Side-chain choices in a nanobody against a bacterial heme NO binding protein

The target is a bacterial heme NO binding protein. Its site for the binder, a nanobody of 126 residues, is mostly helical, with a few loop residues. All structures and effects on binding here are computed estimates, and none has been tested by experiment.

Target sequence: MKGIVFHLLHQVVAQQYGEKTWDALLTEAGLQGAYTSLGSYEDAELFKIVGAASRQLGLPPNDIVRWFGRGAIPLLAQHYARVFTPHTDARSFVLTLNSVIHPEVRKMYPGADVPNFDFDTSSPEVLVMHYRSKRKMCSFAEGLLLGAADHFGESATIDHTQCMHRGDPQCELRIRFAPAGGA

Starting binder sequence: EVQLVESGGGLVQPGGSLRLSCAASGRTDSIGGMAWYRQAPGKGRELVAGILPFDLVLYADSVKGRFTISRDNAKNTLYLQMNSLRPEDTAVYYCAALPRGEGFGDLRRPGDDLYWGQGTLVTVSS

Backbone model:
């Protein structure tokens, strides 16, 4: 896991709940928190931090991971505006993950392990996305989709019809973007 | 300063439904999260449901599946849809706002750092 992921989690937590909350999560997780953006760290460190938040809030770990993904988008848009500014809607942005966004991530962070997505674009109303990864972080991807919709002034309804956490061979997300209702 | 005004309380029979509203005004850009608490006679104030930034939602075990919290950001209004009401849900219901940058570790034990509404009475009685 690249250190940029831990920096994003730190920023999301600290901006919403303060630095004391971040320090408390690290302490409970038994971690020092000396992350550098270009460093590589064990995936287990992220899941220990998520587990600490899950216990403190009484929420499933995947709800924490989804929240993190959603909250990360404003920070990514601020720091990496060039991958967002060509787009006027969330669907257009999401469809560039494999061809534009992930190649830029690998260029910026050598050795980054980014997931590959398969898209079915046959419907203009429902985008179908398939996800497979050893990390099984489909809730993070779900969060990023929700955050992308937020960024473009939209809302997203996501039906998680297949899930690796339920024993399926991959995740299937059926995504409908719509204009945000009054937001 | 943030001001919170609850409405929608009342008398309802067991199995009935009510929808509470909480309108926030003032420095609403300083709000990090919002929640519903309740206080039954002779008891302490307890968390019922909360909604934190990026739609992270919490429920007390006693209300899961029966109550739904939601928020209209355009109106700065928090809602609590209460279905399948029971006599033990009888309480004064309070809206609360968590200031941005405050920790979430004490949501179940509210302190002085929260903004509070005046409360709305819900009575569930046959």
């Amino acid at each position: 896991m690249k250190g940029i992921v831990f920096h994003l989690l730190h920023q999301v937590v600290a901006q919403q709940y303060g630095e004391k909350t971040w320090d408390a999560l690290l302490t409970e997780a038994g971690l020092q928190g000396a992350y550098t953006s270009l460093g590589s760290y064990e995936d287990a460190e992220l899941f220990k931090i998520v587990g600490a938040a899950s216990r403190q809030l009484g929420l499933p770990p995947n709800d924490i991971v989804r929240w993190f993904g959603r909250g990360a988008i404003p920070l990514l848009a601020q720091h990496y505006a060039r991958v967002f500014t060509p787009h006027t809607d969330a669907r257009s942005f999401v469809l560039t993950l494999n061809s534009v966004i992930h190649p830029e991530v690998r260029k910026m962070y050598p050795g980054a392990d980014v997931p590959n997505f398969d898209f079915d674009t046959s419907s203009p109303e429902v985008l179908v996305m398939h996800y497979r990864s050893k990390r099984k972080m489909c809730s993070f991807a779900e969060g990023l989709l929700l955050g992308a919709a937020d960024h473009f002034g939209e809302s997203a309804t996501i039906d998680h019809t297949q899930c690796m956490h339920r024993g399926d061979p991959q995740c299937e997300l059926r995504i409908r973007f719509a204009p945000a209702g009054g937001a | 300063e943030v001001q919170l005004v609850e409405s929608g309380g009342g008398l309802v029979q067991p199995g009935g439904s009510l929808r509470l509203s909480c309108a926030a005004s003032g420095r609403t850009d300083s709000i990090g999260g919002m929640a519903w608490y309740r206080q039954a006679p002779g008891k302490g104030r307890e968390l019922v449901a909360g909604i934190l930034p990026f739609d992270l939602v919490l429920y007390a075990d006693s209300v899961k599946g029966r109550f739904t919290i939601s928020r209209d950001n355009a109106k700065n209004t928090l809602y609590l849809q209460m279905n399948s009401l029971r006599p033990e849900d009888t309480a004064v219901y309070y809206c609360a706002a968590l200031p941005r940058g405050e920790g979430f570790g004490d949501l179940r034990r509210p302190g002085d750092d929260l903004y509070w509404g005046q409360g709305t009475l819900v009575t569930v009685s046959s």

Numbering runs sequentially along each chain, without an antibody scheme. At the start, the binder's CDR2 loop meets target residues including Gln16, Tyr17, Leu59, Trp67 and Arg70, while CDR3 meets Gln16, Tyr17, Thr21, Gln56 and Leu57. Each mutation is made in the best binder so far, the working design, and judged against it. Only improvements are carried forward.

1. Given p.Phe54Leu in CDR2, the binder will likely bind about as well as before. Phenylalanine lies against target Gln16, Trp67, Arg70 and Gly71, whereas leucine keeps only Trp67, and binder Arg100 loses its hydrogen bond to target Gln16. Hydrophobic contact with Trp67 may be what matters most here. Phe54 stays.

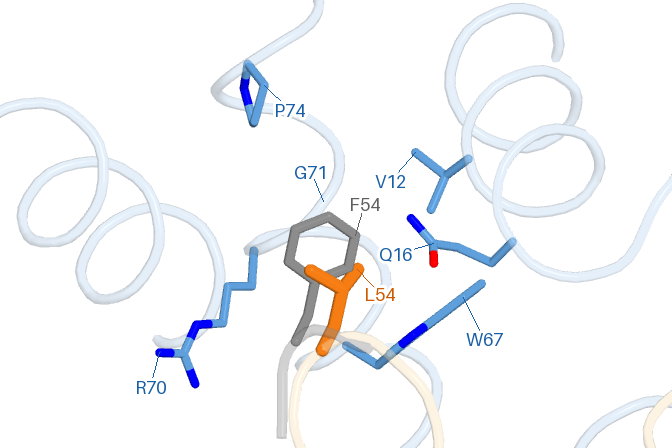
Mutation p.Phe54Leu near target Gln16, Trp67, Arg70 and Gly71, with the old side chain gray, the new one orange and target residues blue. In every panel, a dashed line is a polar contact in that particular model; only those that persist from model to model count as bonds in the text.

2. For p.Leu56Trp in CDR2, the predicted change in binding is a decrease. Leucine sits among target Leu59, Asp63, Ile64 and Trp67, a largely hydrophobic patch. The mutant cannot be placed reliably, so crowding by the large indole ring is only an inference.

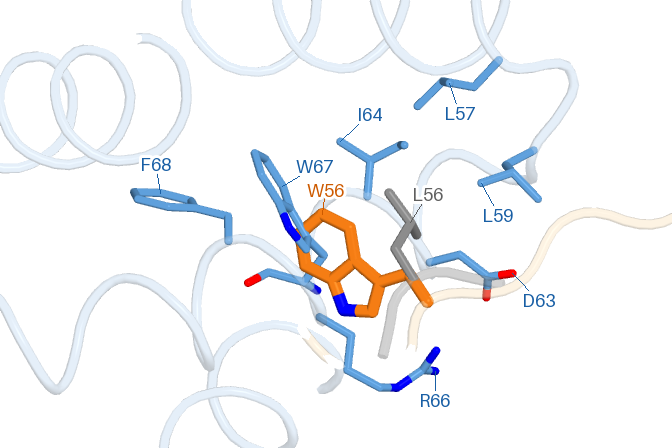
Mutation p.Leu56Trp, laid onto the earlier design's pose, near target Leu59, Asp63, Ile64 and Trp67.

3. In mutant p.Leu56Val, modelled binding is diminished. No dependable pose emerges. Valine is hydrophobic but shorter, and may fail to reach target Leu59, Ile64 and Trp67 as leucine does.

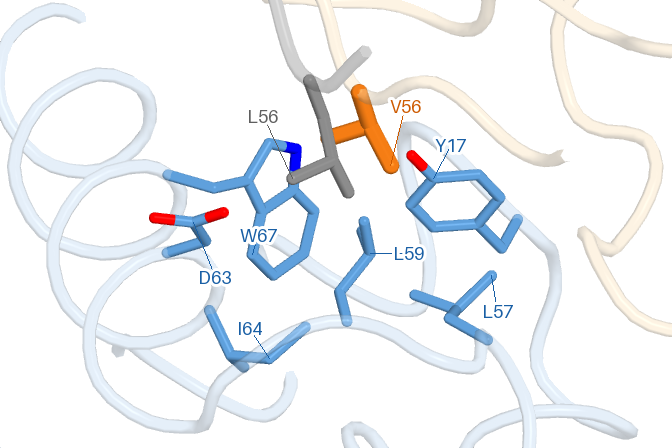
Mutation p.Leu56Val near target Leu59, Asp63, Ile64 and Trp67.

4. The effect of p.Gly103Val in CDR3 is predicted to be highly unfavorable for binding. Glycine forms a backbone-to-backbone hydrogen bond with target Tyr17, while the mutant's placement is uncertain. A branched side chain may lack room or resist the loop shape that this bond requires.

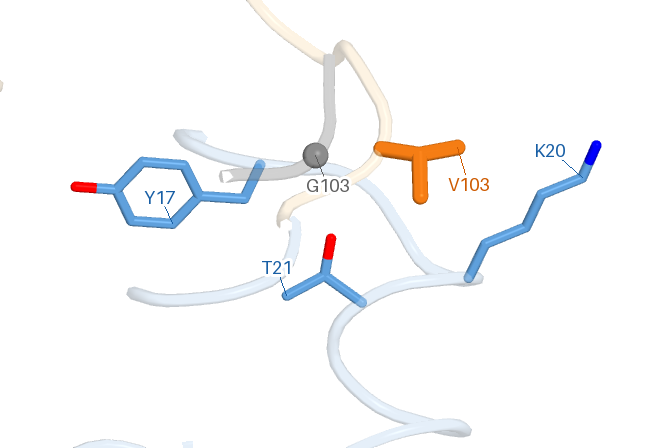
Mutation p.Gly103Val near target Tyr17, Lys20 and Thr21.

5. With p.Leu56Lys, the binder will likely bind far worse. The model settles on no clear arrangement. A plausible cost is bringing a charge into leucine's place beside target Leu59, Ile64 and Trp67, which nearby Asp63 apparently does not offset.

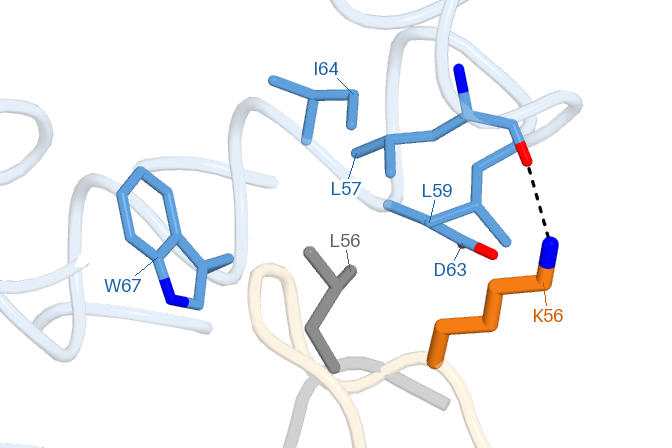
Mutation p.Leu56Lys near target Leu59, Asp63, Ile64 and Trp67.

6. For p.Phe104Val in CDR3, computed binding decreases. The ring spans target Tyr17, Thr21, Gln56 and Leu57. Valine is probably too small to cover that surface, though there is no trustworthy pose to confirm it.

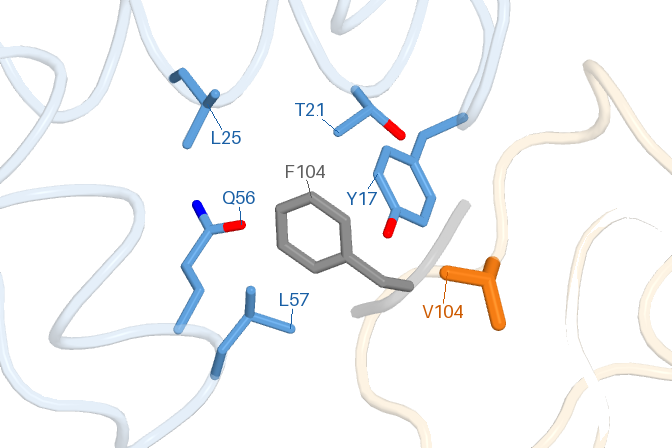
Mutation p.Phe104Val near target Tyr17, Thr21, Gln56 and Leu57.

7. Mutant p.Pro53Ala, in CDR2, has greatly enhanced predicted binding. Alanine keeps proline's contact with target Gln16 and backbone hydrogen bond to Trp67, and adds a backbone hydrogen bond to Tyr17. Unlike proline, alanine has a backbone NH to donate, which may explain the gain. Elsewhere, binder Gly32 gains a backbone hydrogen bond to target Tyr17, and binder Leu98 and Leu52 reach target Tyr17 and Leu57 respectively, while binder Phe54 leaves Gln16. This becomes the working design.

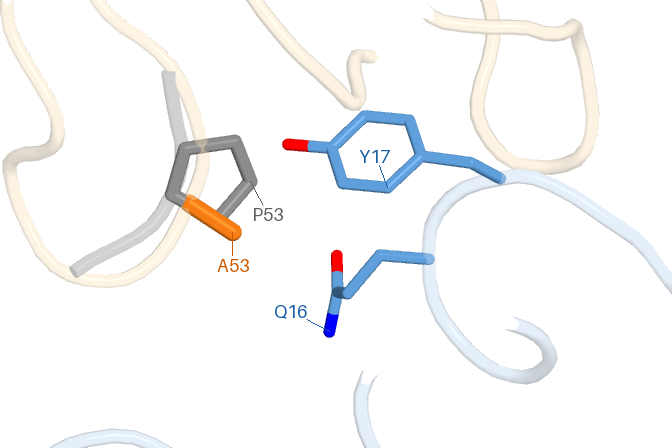
Mutation p.Pro53Ala near target Gln16 and Tyr17.

8. The expected effect of p.Gly32Ala in CDR1 is favorable for binding. The backbone hydrogen bond to target Tyr17 persists, and alanine adds packing against Gln16 and Tyr17. Its methyl group seems to fill spare space. The working design now carries p.Gly32Ala/p.Pro53Ala.

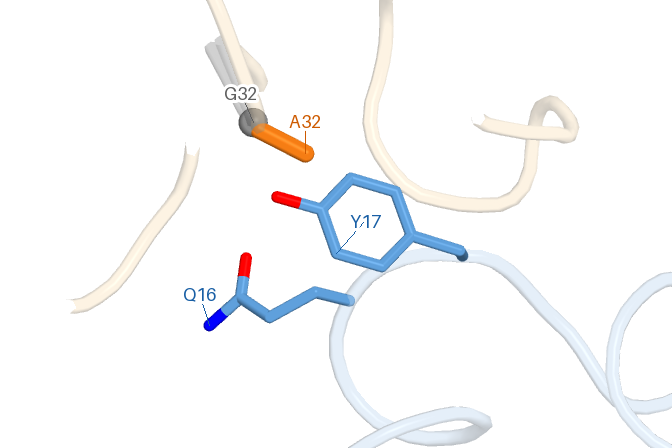
Mutation p.Gly32Ala near target Gln16 and Tyr17.

9. If CDR2 receives p.Leu52Phe, binding will likely be much weaker. Leucine rests against target Tyr17 and Leu57. The mutant has no reliable placement, but the rigid ring may be too bulky for that space.

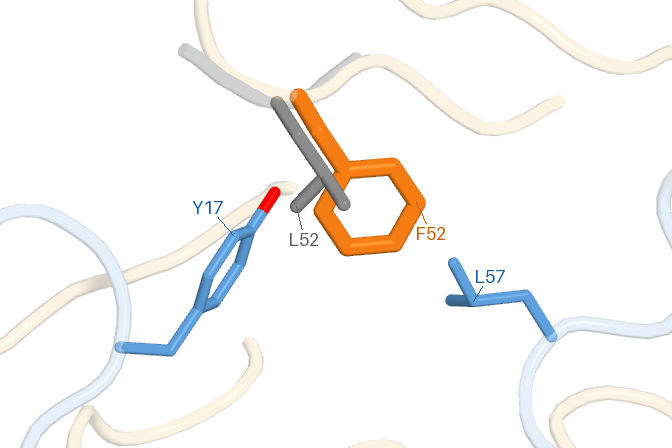
Mutation p.Leu52Phe near target Tyr17 and Leu57.

10. For p.Gly33Ala in CDR1, the prediction is an increase in binding. Glycine has no consistent target contact, and alanine only grazes target Tyr17, so contacts explain little. Alanine may instead steady the loop by restricting its backbone. The working design becomes p.Gly32Ala/p.Gly33Ala/p.Pro53Ala.

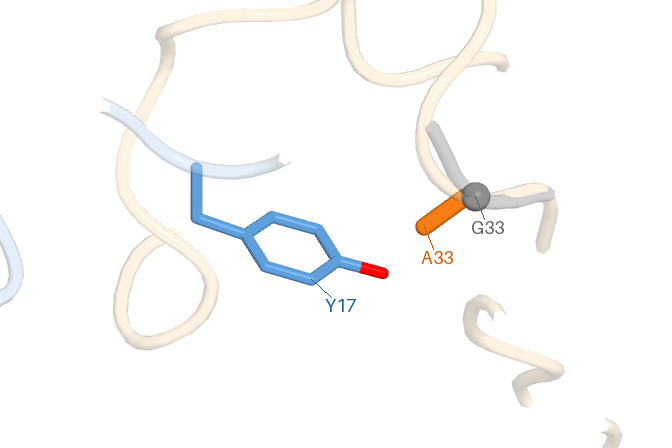
Mutation p.Gly33Ala near target Tyr17.

11. In mutant p.Phe104Ile, predicted binding is diminished. In the working design, the ring now reaches target Leu25 and Trp67 as well as Tyr17, Thr21, Gln56 and Leu57. Isoleucine keeps only Tyr17 and Thr21, adding a backbone hydrogen bond to the latter. Binder Arg100 gains contact with target Gln15, but binder Phe54 and Arg108 lose their packing against target Pro74 and Leu57 respectively. Hydrophobicity without the ring's breadth appears insufficient.

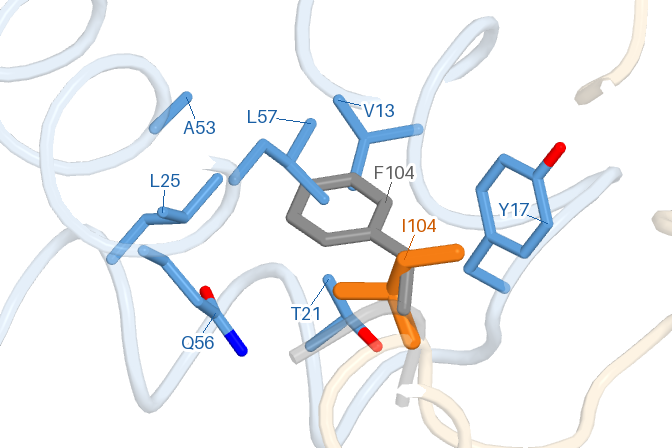
Mutation p.Phe104Ile near target Tyr17, Thr21, Leu25, Gln56 and Leu57.

12. The computed effect of p.Gly101Ser in CDR3 is strongly unfavorable for binding. Glycine's backbone hydrogen-bonds to that of target Gln16, whereas serine makes no lasting contact. Binder Ala32 also loses its packing against target Gln16 and its bond to Tyr17, and binder Phe54 trades target Pro74 for Gln16. Glycine probably permits a close backbone approach on which other contacts depend.

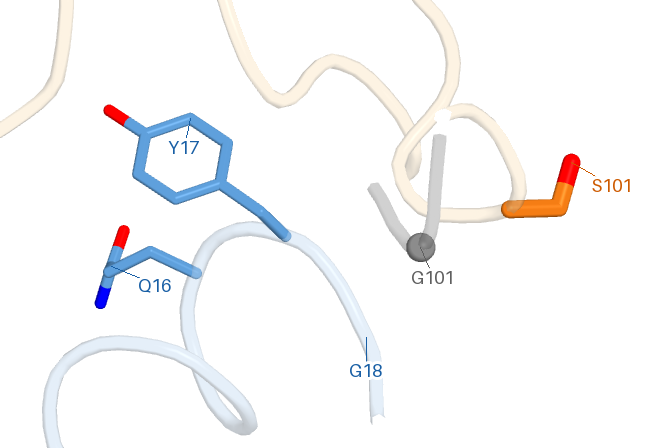
Mutation p.Gly101Ser near target Gln16, Tyr17 and Gly18.

13. Given p.Leu52Ile, the binder will likely bind far worse. Leucine touches target Tyr17 and Leu57, while its isomer yields no convincing pose. As the two are equal in size, shape is the probable cause: isoleucine branches closer to the backbone.

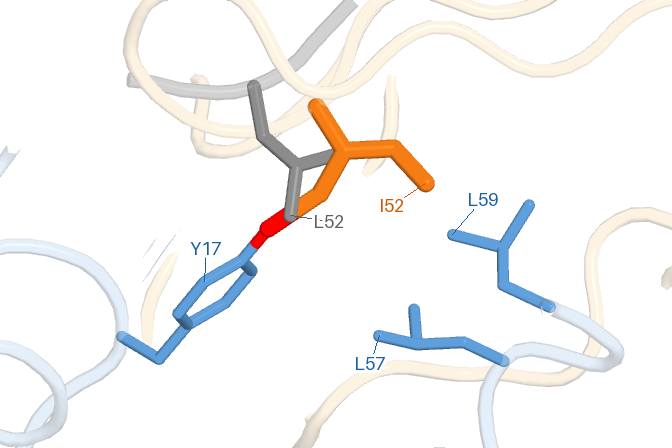
Mutation p.Leu52Ile near target Tyr17, Leu57 and Leu59.

14. For p.Phe104Ser, modelled binding decreases sharply. All the ring's packing disappears, and serine offers only a backbone hydrogen bond to target Thr21. Binder Gly103 also bonds to Thr21, but binder Glu102 loses its salt bridge to target Lys20, and binder Phe54 again exchanges target Pro74 for Gln16. The new polar contacts seem a poor substitute for buried hydrophobic surface.

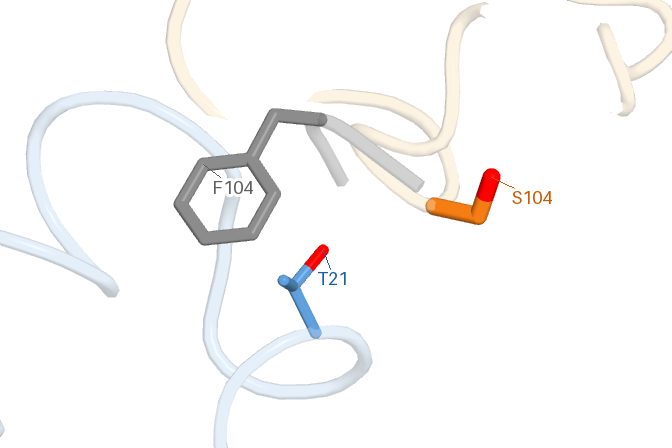
Mutation p.Phe104Ser near target Thr21, with the old binder laid onto the new pose.

15. Mutant p.Leu52Phe, now made with binder Ala33 present, again has greatly diminished predicted binding. This time phenylalanine is seen touching target Tyr17 and Leu57, just as leucine does. Elsewhere, binder Phe54 and Arg108 lose their packing against target Pro74 and Leu57 respectively. The ring may nudge the interface out of place, though these changes hardly explain so large a drop.

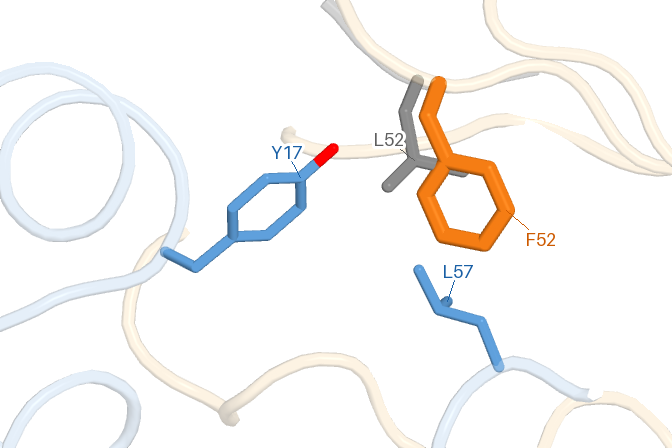
Mutation p.Leu52Phe beside target Tyr17 and Leu57.

16. The effect of p.Glu102Asn in CDR3 is predicted to be roughly neutral for binding. Glutamate's salt bridge to target Lys20 gives way to faint contacts with Gln16, Tyr17 and Thr21, and binder Arg108 stops packing against target Leu57. The bridge apparently adds little, as is common where water competes for the charges. Glu102 stays.

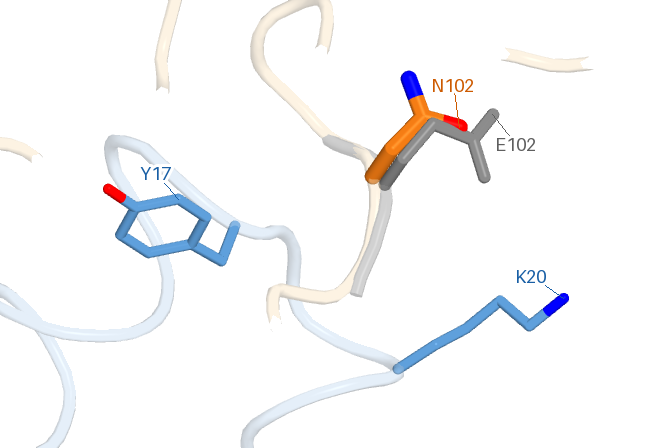
Mutation p.Glu102Asn near target Tyr17 and Lys20.

17. With p.Leu56Tyr, the binder will likely bind much more weakly. Leucine now lies against target Leu59 and Trp67, and the mutant's position is unresolved. Tyrosine's bulk and polar hydroxyl may both suit this patch poorly.

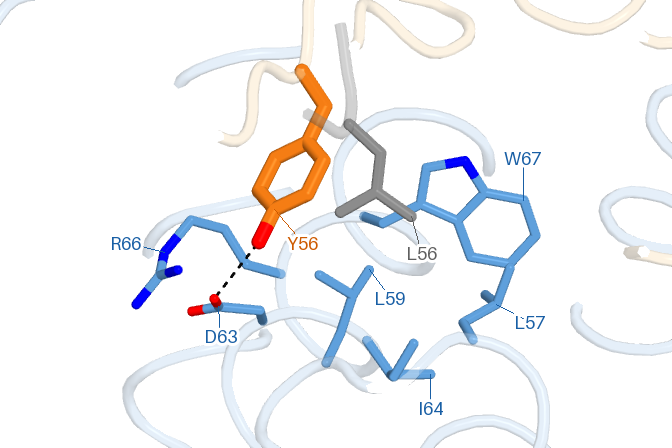
Mutation p.Leu56Tyr near target Leu59, Asp63, Ile64 and Trp67.

The best design overall is design 10, p.Gly32Ala/p.Gly33Ala/p.Pro53Ala. It is predicted to bind far better than the start, and its interface is modelled with confidence.

Final binder sequence: EVQLVESGGGLVQPGGSLRLSCAASGRTDSIAAMAWYRQAPGKGRELVAGILAFDLVLYADSVKGRFTISRDNAKNTLYLQMNSLRPEDTAVYYCAALPRGEGFGDLRRPGDDLYWGQGTLVTVSS

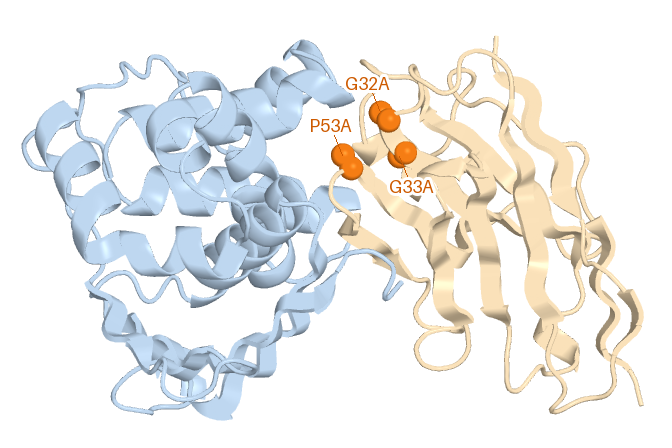
The whole final complex, with the target pale blue, the binder pale orange and the side chains of p.Gly32Ala/p.Gly33Ala/p.Pro53Ala as orange spheres.

The predictions favor a binder that brings small residues and backbone hydrogen bonds to target Gln16 and Tyr17. That means alanine at binder positions 32, 33 and especially 53, but glycine at 101 and 103, where serine and valine respectively are costly.

Around this center, they favor closely fitted hydrophobic side chains: binder Leu52 against target Tyr17 and Leu57, binder Leu56 against target Leu59 and Trp67, and the broad ring of binder Phe104 across target Tyr17, Thr21, Leu25 and Leu57. Binder position 54 tolerates leucine and 102 tolerates asparagine, while the salt bridge from binder Asp55 to target Arg70 is present but never varied. The predictions argue against proline at 53, phenylalanine or isoleucine at 52, a shorter, aromatic or positively charged residue at 56, and a smaller, nonaromatic one at 104.